Scientist: The target is the BRCT domain of DNA ligase from Campylobacter curvus: ITQNAFSGKSVVITGTLSRPRDEIKAELEGYGAKVVGSVSKKTDFVLAGSNAGSKLQKAVELGVRVIDEGEFERLKLEI

The starting binder is a nanobody, also numbered sequentially along its chain: QVQLVESGGGLVQAGGSLRLSCAASGRTSSIFAVGWFRQAPGKEREIVGAILISYGLTYYADSVRGRVTISRDYAQNTVYLQMNSLKPEDTAVYYCAAVRSGRLTFRHMLGQANYWGQGTQVTVSS

Structure prediction before any mutation:
Amino acid sequence: ITQNAFSGKSVVITGTLSRPRDEIKAELEGYGAKVVGSVSKKTDFVLAGSNAGSKLQKAVELGVRVIDEGEFERLKLEI
Amino acid sequence: QVQLVESGGGLVQAGGSLRLSCAASGRTSSIFAVGWFRQAPGKEREIVGAILISYGLTYYADSVRGRVTISRDYAQNTVYLQMNSLKPEDTAVYYCAAVRSGRLTFRHMLGQANYWGQGTQVTVSS
């Protein structure tokens, strides 16, 4: 198991990001994350872009960690 | 620096309504989320609900769900807590708090808040 912020983490992407969703997904998967399609109590965090919708709402309701794109970029610098 | 000032508290009969305001000043553009908390005498401070400022999304504790609404007026840097169908057990000092970081876990907002207001008393009589 690698020692970065994303390794072994389940992540949901929602909303509009500054780069294509497929690129962000591939990047997260390259760091060892699992990008999943729905939010559950076992989701490690939601990466939210602008105009995020029902997945962000579910994360808020379930108490799942929410990060924005700026925080994602900051965490990548820590790898 | 961010300063938060609550207002709108007071005495209300059970079944009534109040709207609380949380006015923010200072470097308000850095606020990621605002939460409402309350503390009744002899009890620990608890979250009532919260809003992610840029997204307008709201979270509500189970104890108040369906009875409260959080909204924002970002032109005036103010977040509101509308409370309806008030009960004597809603009697408490109500606080607003703000989180500056681009990350938040709502279950842990009590420990993640960077700024707190002074509080406003809400008293619900039977």
């Amino acid at each position: 198991i690698t020692q970065n912020a994303f390794s072994g983490k389940s992540v949901v992407i929602t909303g509009t990001l500054s780069r294509p969703r497929d690129e962000i997904k591939a990047e997260l998967e390259g760091y060892g994350a699992k990008v999943v399609g729905s939010v559950s109590k076992k989701t490690d965090f939601v990466l939210a872009g602008s105009n995020a919708g029902s997945k962000l709402q579910k994360a808020v309701e379930l108490g799942v960690r929410v990060i924005d794109e700026g925080e994602f970029e900051r965490l990548k610098l820590e790898i | 620096q961010v300063q938060l000032v609550e207002s709108g508290g007071g005495l209300v009969q059970a079944g009534g309504s109040l709207r609380l305001s949380c006015a923010a000043s200072g470097r308000t553009s850095s606020i990621f989320a605002v939460g409402w908390f309350r503390q009744a005498p002899g009890k620990e401070r608890e979250i009532v609900g919260a809003i992610l400022i840029s997204y307008g999304l709201t979270y509500y504790a189970d104890s108040v769900r369906g009875r409260v609404t959080i909204s924002r007026d970002y032109a005036q840097n103010t977040v509101y807590l509308q409370m309806n169908s008030l009960k004597p057990e809603d009697t408490a000092v109500y606080y607003c708090a703000a989180v500056r970081s681009g990350r938040l876990t709502f279950r842990h907002m009590l420990g993640q808040a960077n700024y707190w207001g002074q509080g406003t008393q809400v008293t619900v009589s039977s």

How does it sit?

Colleague: Every structure here, and every verdict on binding, comes from computation rather than measurement. CDR2 rests against the target's A48, G49, A52, L56 and Q57. CDR3 follows the target's stretch from V60 to E71, pairing backbone to backbone with V66 and D68.

Scientist: What does G102V do? That CDR3 glycine makes the backbone hydrogen bond with the target's D68.

Colleague: Predicted affinity falls. No reliable pose emerges, but a branched side chain may crowd a spot where the backbones come close.

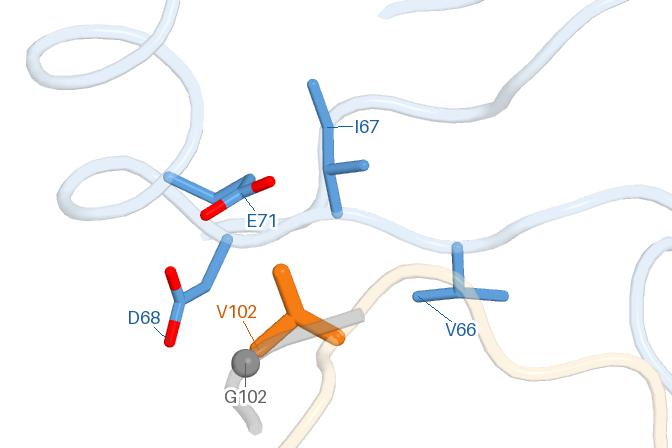
G102V near target V66, I67, D68 and E71, with the old side chain gray, the new one orange and target residues blue. The close-ups each come from a single predicted structure, whose polar contacts are dashed; the text counts only contacts that most of the models share.

Scientist: And Y55Q with Y59Q, in CDR2? Y55 hydrogen-bonds to the backbone of target A48 and G49 and packs against A48, A52 and L56; Y59 only grazes target V60.

Colleague: The pair is less likely to bind, by the model, and its placement is uncertain. Y55 has more contacts to lose, but the two effects can't be separated.

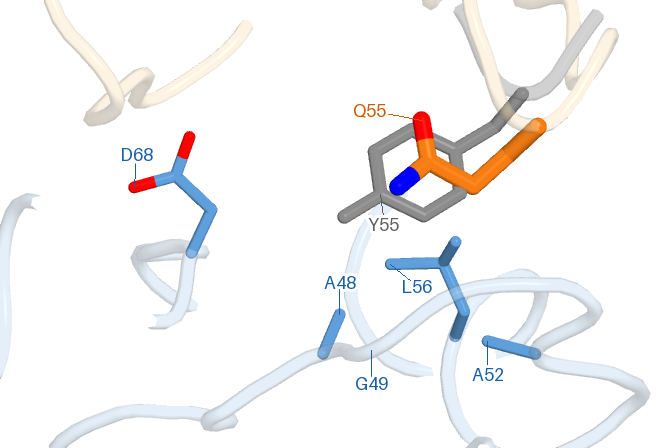
Y55Q beside target A48, G49, A52, L56 and D68.

Scientist: What about F32S in CDR1, where the phenylalanine just brushes the target's D68?

Colleague: That is a predicted loss, with no dependable pose. So faint a contact doesn't explain it.

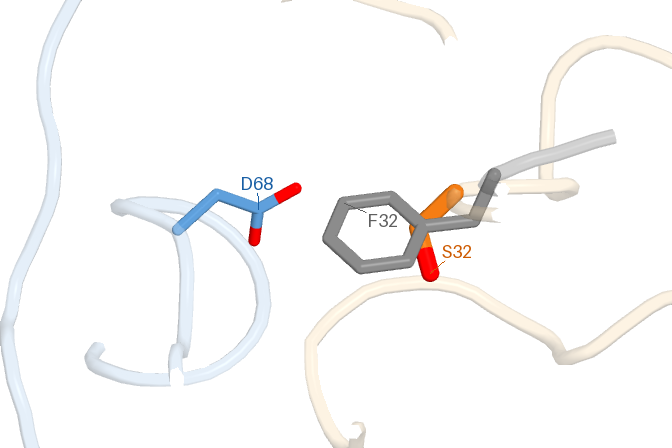
F32S and the target's D68.

Scientist: R107 in CDR3 hydrogen-bonds to the backbone of target L62 and G63 and lies against G63. How does R107N fare?

Colleague: Predicted affinity holds about level. Asparagine keeps only a light touch on G63, which suggests the arginine's bonds add little. The starting design remains the parent.

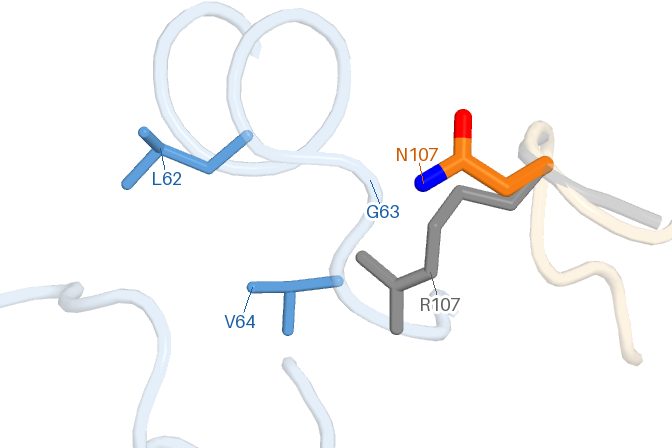
R107N near target L62, G63 and V64.

Scientist: Suppose the step is Y55R, replacing the ring that lies on target A48, A52 and L56.

Colleague: Predicted binding is weaker, and the model can't place the binder with confidence. Arginine can donate hydrogen bonds, but probably covers that nonpolar patch less well than tyrosine.

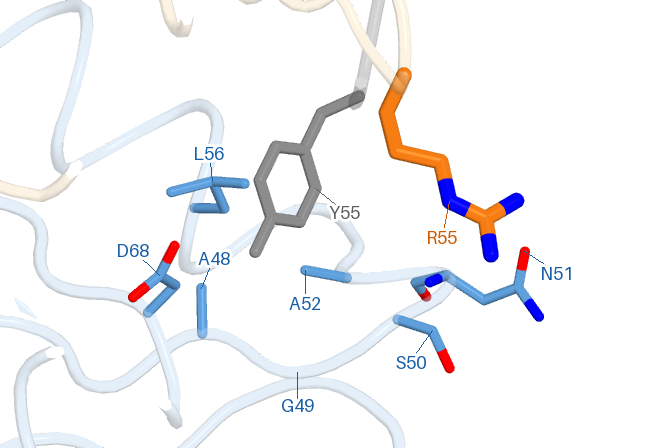
Y55R, laid onto the parent's pose, with target A48 through A52, L56 and D68.

Scientist: And the opposite charge at that patch, Y55E?

Colleague: Predicted affinity drops, again without a trustworthy pose. Since both charges lose, the likely problem is the missing tyrosine, whose ring packs while its hydroxyl can reach the target's backbone.

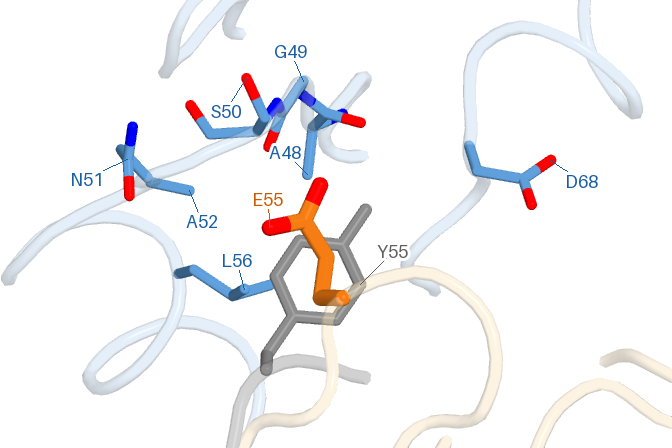
Y55E with target A48 through A52, L56 and D68.

Scientist: Y55H puts another ring on that patch. It comes with L104Y in CDR3, where the leucine's backbone bonds to target V66. What happens?

Colleague: Together they give a predicted loss and no settled pose. Histidine is shorter and more polar than tyrosine, while Y104 adds bulk beside paired backbones. Either could be responsible.

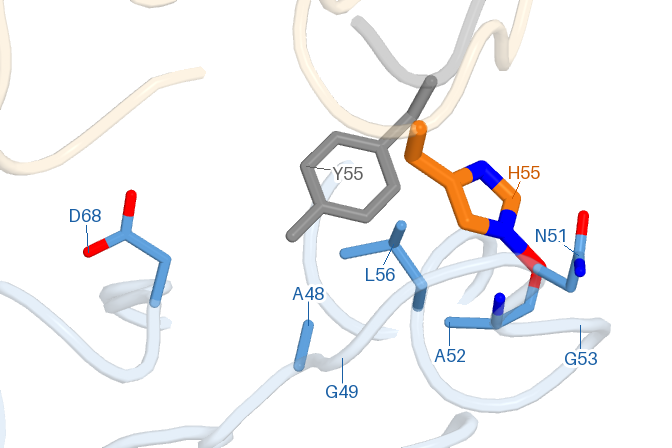
Y55H near target A48, G49, A52 and L56.

Scientist: Take G102T with L104P, at the two residues whose backbones bond to target D68 and V66.

Colleague: The model rates this less likely to bind and leaves the pose unresolved. Threonine branches like valine, and proline has no backbone NH to donate, so both could disturb the pairing.

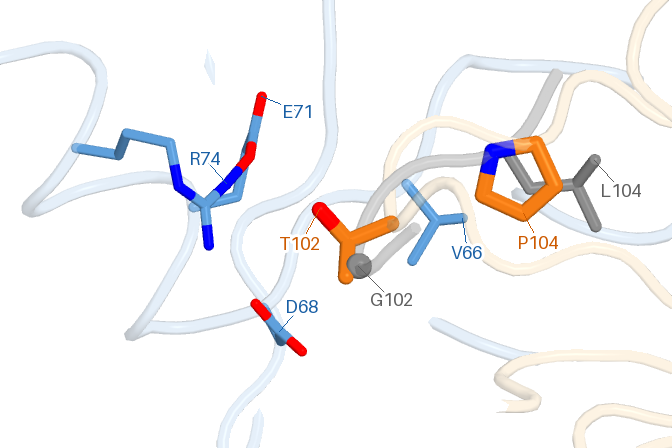
G102T and L104P, laid onto the parent's pose, with target V66, D68, E71 and R74.

Scientist: R103 in CDR3 lies against the target's R65 and E71, close to a like charge in the first and salt-bridged to the second. What does R103D do?

Colleague: Predicted affinity rises sharply, and this becomes the parent. D103 forms a salt bridge with R65 and packs against the target's I67 and E71. It now has a like charge nearby in E71, so I infer that complementing R65 matters more than complementing E71.

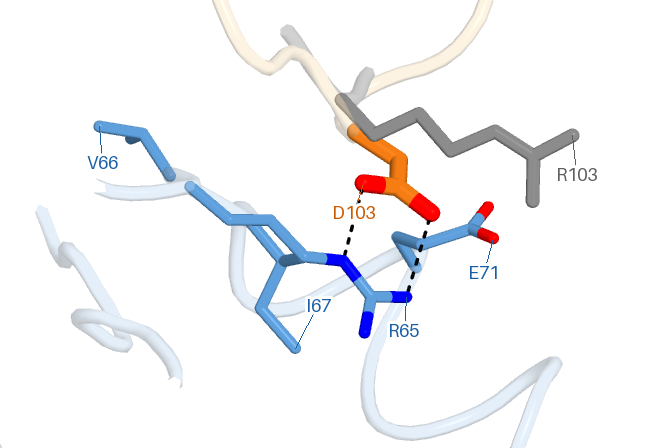
R103D among target R65, V66, I67 and E71.

Scientist: With D103 in place, how about L104K, at the backbone link to target V66?

Colleague: It's a large predicted loss, with no credible pose. Lysine could make the same backbone bond, so its side chain is the suspect, perhaps because it brings positive charge near the target's R65.

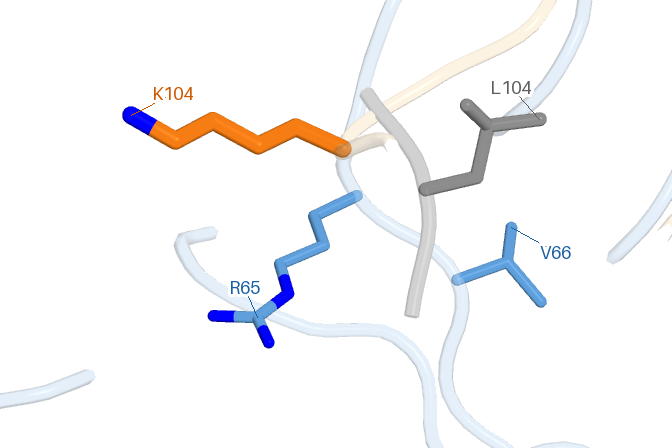
L104K beside target R65 and V66.

Scientist: And D103F, replacing the aspartate that bridges to target R65 and touches I67 and E71?

Colleague: Predicted binding is much weaker. The pose is uncertain, but phenylalanine cannot form the salt bridge and may be too bulky there.

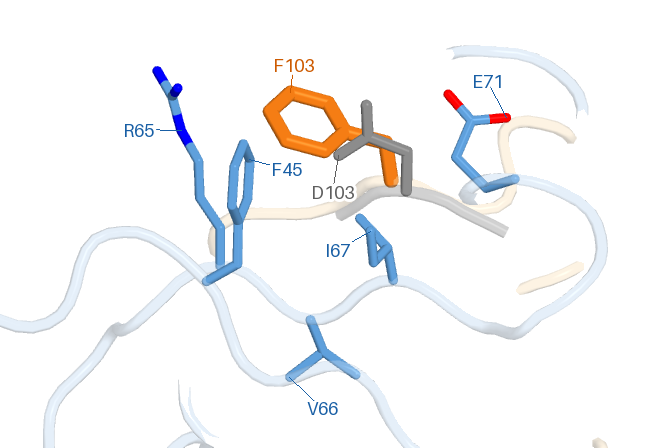
D103F with target F45, R65, V66, I67 and E71.

Scientist: In CDR3, T105 rests on the target's R65 and F106 on its V60. What comes of T105I with F106W?

Colleague: Predicted affinity falls. I105 still touches R65, while W106 keeps V60, reaches G63 and hydrogen-bonds to the backbone of target V64. Those added contacts don't account for a loss, and neither substitution can be singled out.

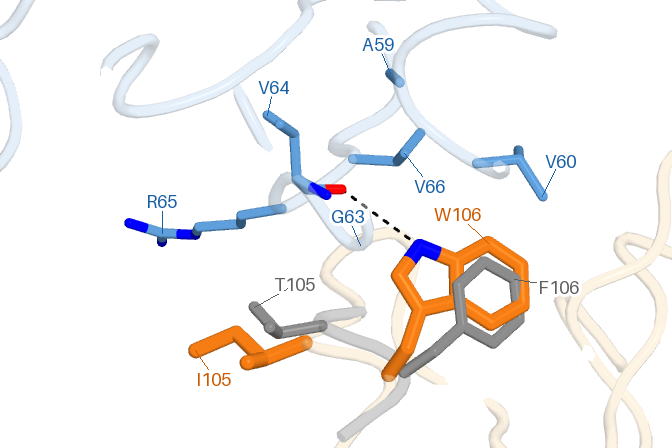
T105I and F106W near target V60, G63, V64 and R65.

Scientist: What of L104I with T105N? The leucine has its backbone bond to target V66, and the threonine leans on R65.

Colleague: This pair is more likely to bind, by the model, and is carried forward. I104 keeps the bond and also packs against V66, while N105 only skims R65. The binder's Y59 and F106 gain contact with target G63, and Y55 stops packing on A48. The loops may seat better, though the credit belongs to the pair.

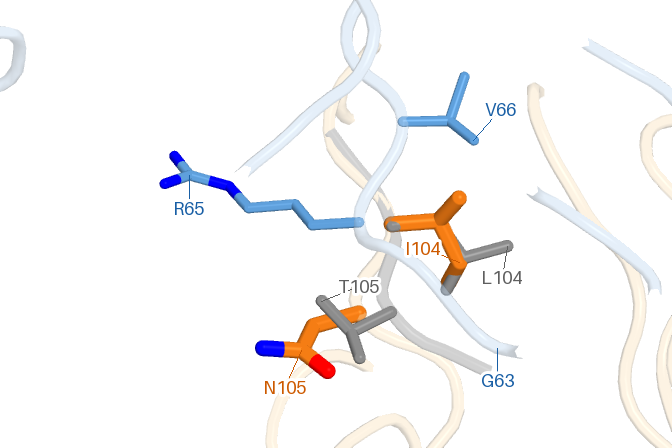
L104I and T105N with target G63, R65 and V66.

Scientist: On that parent, D103V exchanges the salt-bridge partner of target R65 for a compact nonpolar residue. What follows?

Colleague: Predicted affinity falls steeply. Valine still contacts R65, I67 and E71, but without the bridge. The binder's L52 gains contact with target L56, while I104 loses its packing on V66 and F106 on G63. Filling the space apparently can't replace the charge.

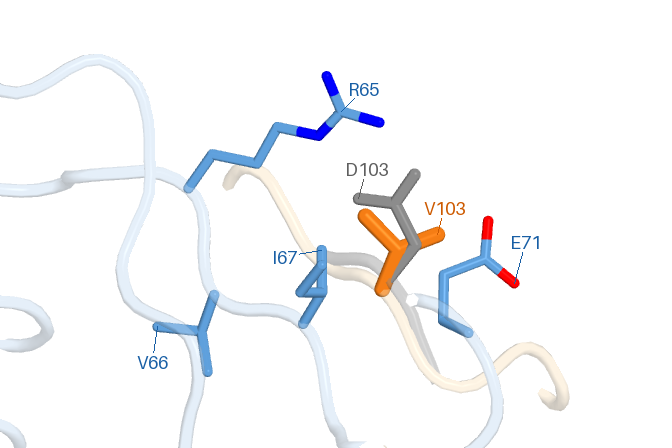
D103V among target R65, V66, I67 and E71.

Scientist: F32 now packs against the target's D68. How does F32N do?

Colleague: It brings a predicted gain and becomes the parent. Asparagine hardly touches D68, and I104 loses its side-chain packing on target V66, so the contacts offer no clear reason. Serine lost here in the starting design, so I wouldn't conclude that any small polar residue will do.

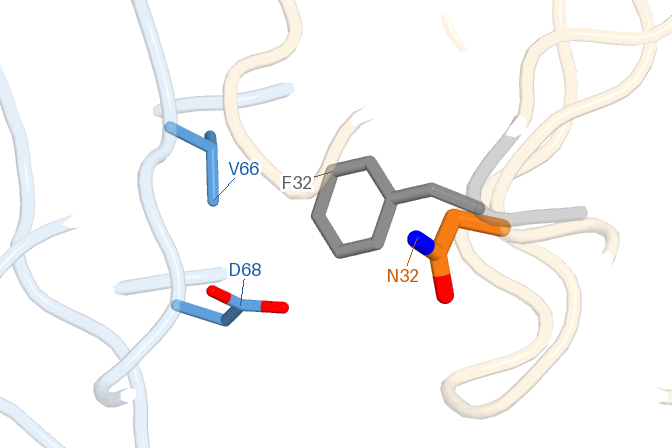
F32N near target V66 and D68.

Scientist: What about G102E, at the glycine whose backbone bonds to target D68?

Colleague: Predicted binding is weaker. Glutamate keeps that bond, packs against D68 and forms a salt bridge with the target's R74, but sits near the negative charges of D68 and E71. Repulsion may outweigh the bridge; given the valine result, simply adding a side chain may also cost something.

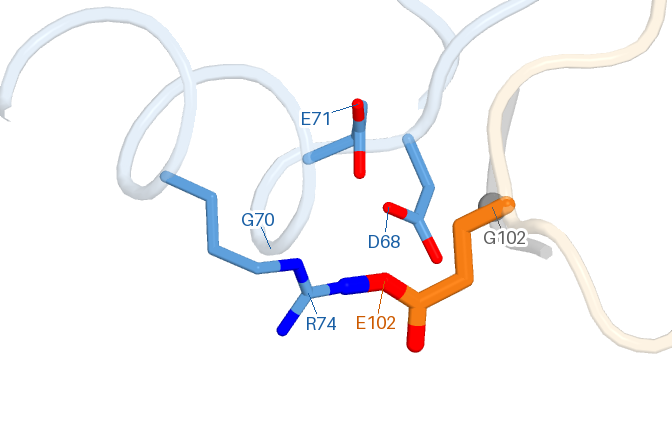
G102E with target D68, G70, E71 and R74.

Scientist: And D103A? The aspartate touches target R65, I67 and E71 and bridges to R65.

Colleague: A predicted loss, so D103 stays. Alanine still meets I67 and E71 but loses R65. Every alternative tried here lacks the negative charge and does less well, which points to the salt bridge.

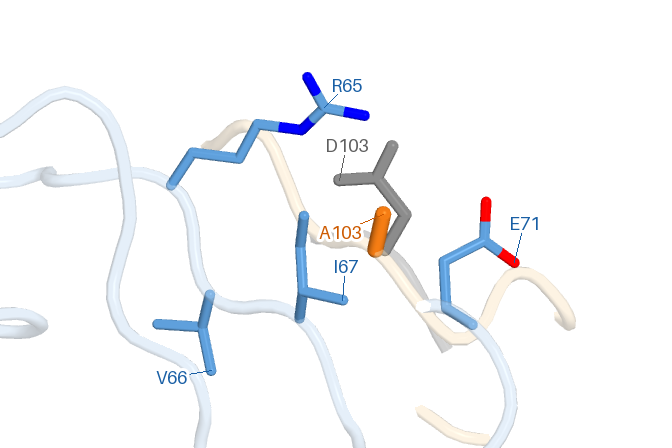
D103A beside target R65, V66, I67 and E71.

Scientist: Which design comes out best overall?

Colleague: The one carrying F32N, R103D, L104I and T105N. Its predicted binding is much stronger than the starting design's, and its interface is confidently modelled: QVQLVESGGGLVQAGGSLRLSCAASGRTSSINAVGWFRQAPGKEREIVGAILISYGLTYYADSVRGRVTISRDYAQNTVYLQMNSLKPEDTAVYYCAAVRSGDINFRHMLGQANYWGQGTQVTVSS

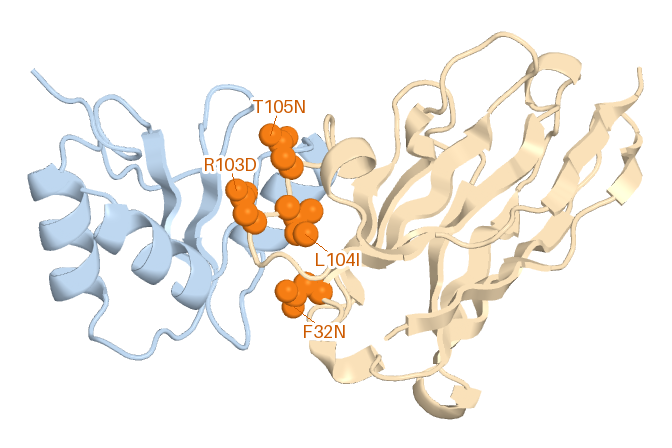
The final complex, with the target pale blue, the binder pale orange and side chains that differ from the start as orange spheres.

Scientist: So what does this target want from a binder?

Colleague: The predictions favor a CDR3 that pairs with the target's backbone at V66 and D68 and offers a negative charge to R65. On the binder, that means glycine at 102, aspartate at 103 and an aliphatic residue at 104, with I104 doing best alongside N105. They also favor tyrosine at 55, bonding to the backbone of target G49 and covering A52 and L56. The binder's L57, Y59 and F106 extend the packing across target L56, Q57, V60 and G63. Asparagine is favored at binder position 32 for unclear reasons, and 107 tolerates arginine or asparagine.

The predictions argue against adding a side chain at 102, a positive or nonpolar residue at 103, lysine at 104, and replacing Y55. Extra contacts alone don't ensure a predicted gain.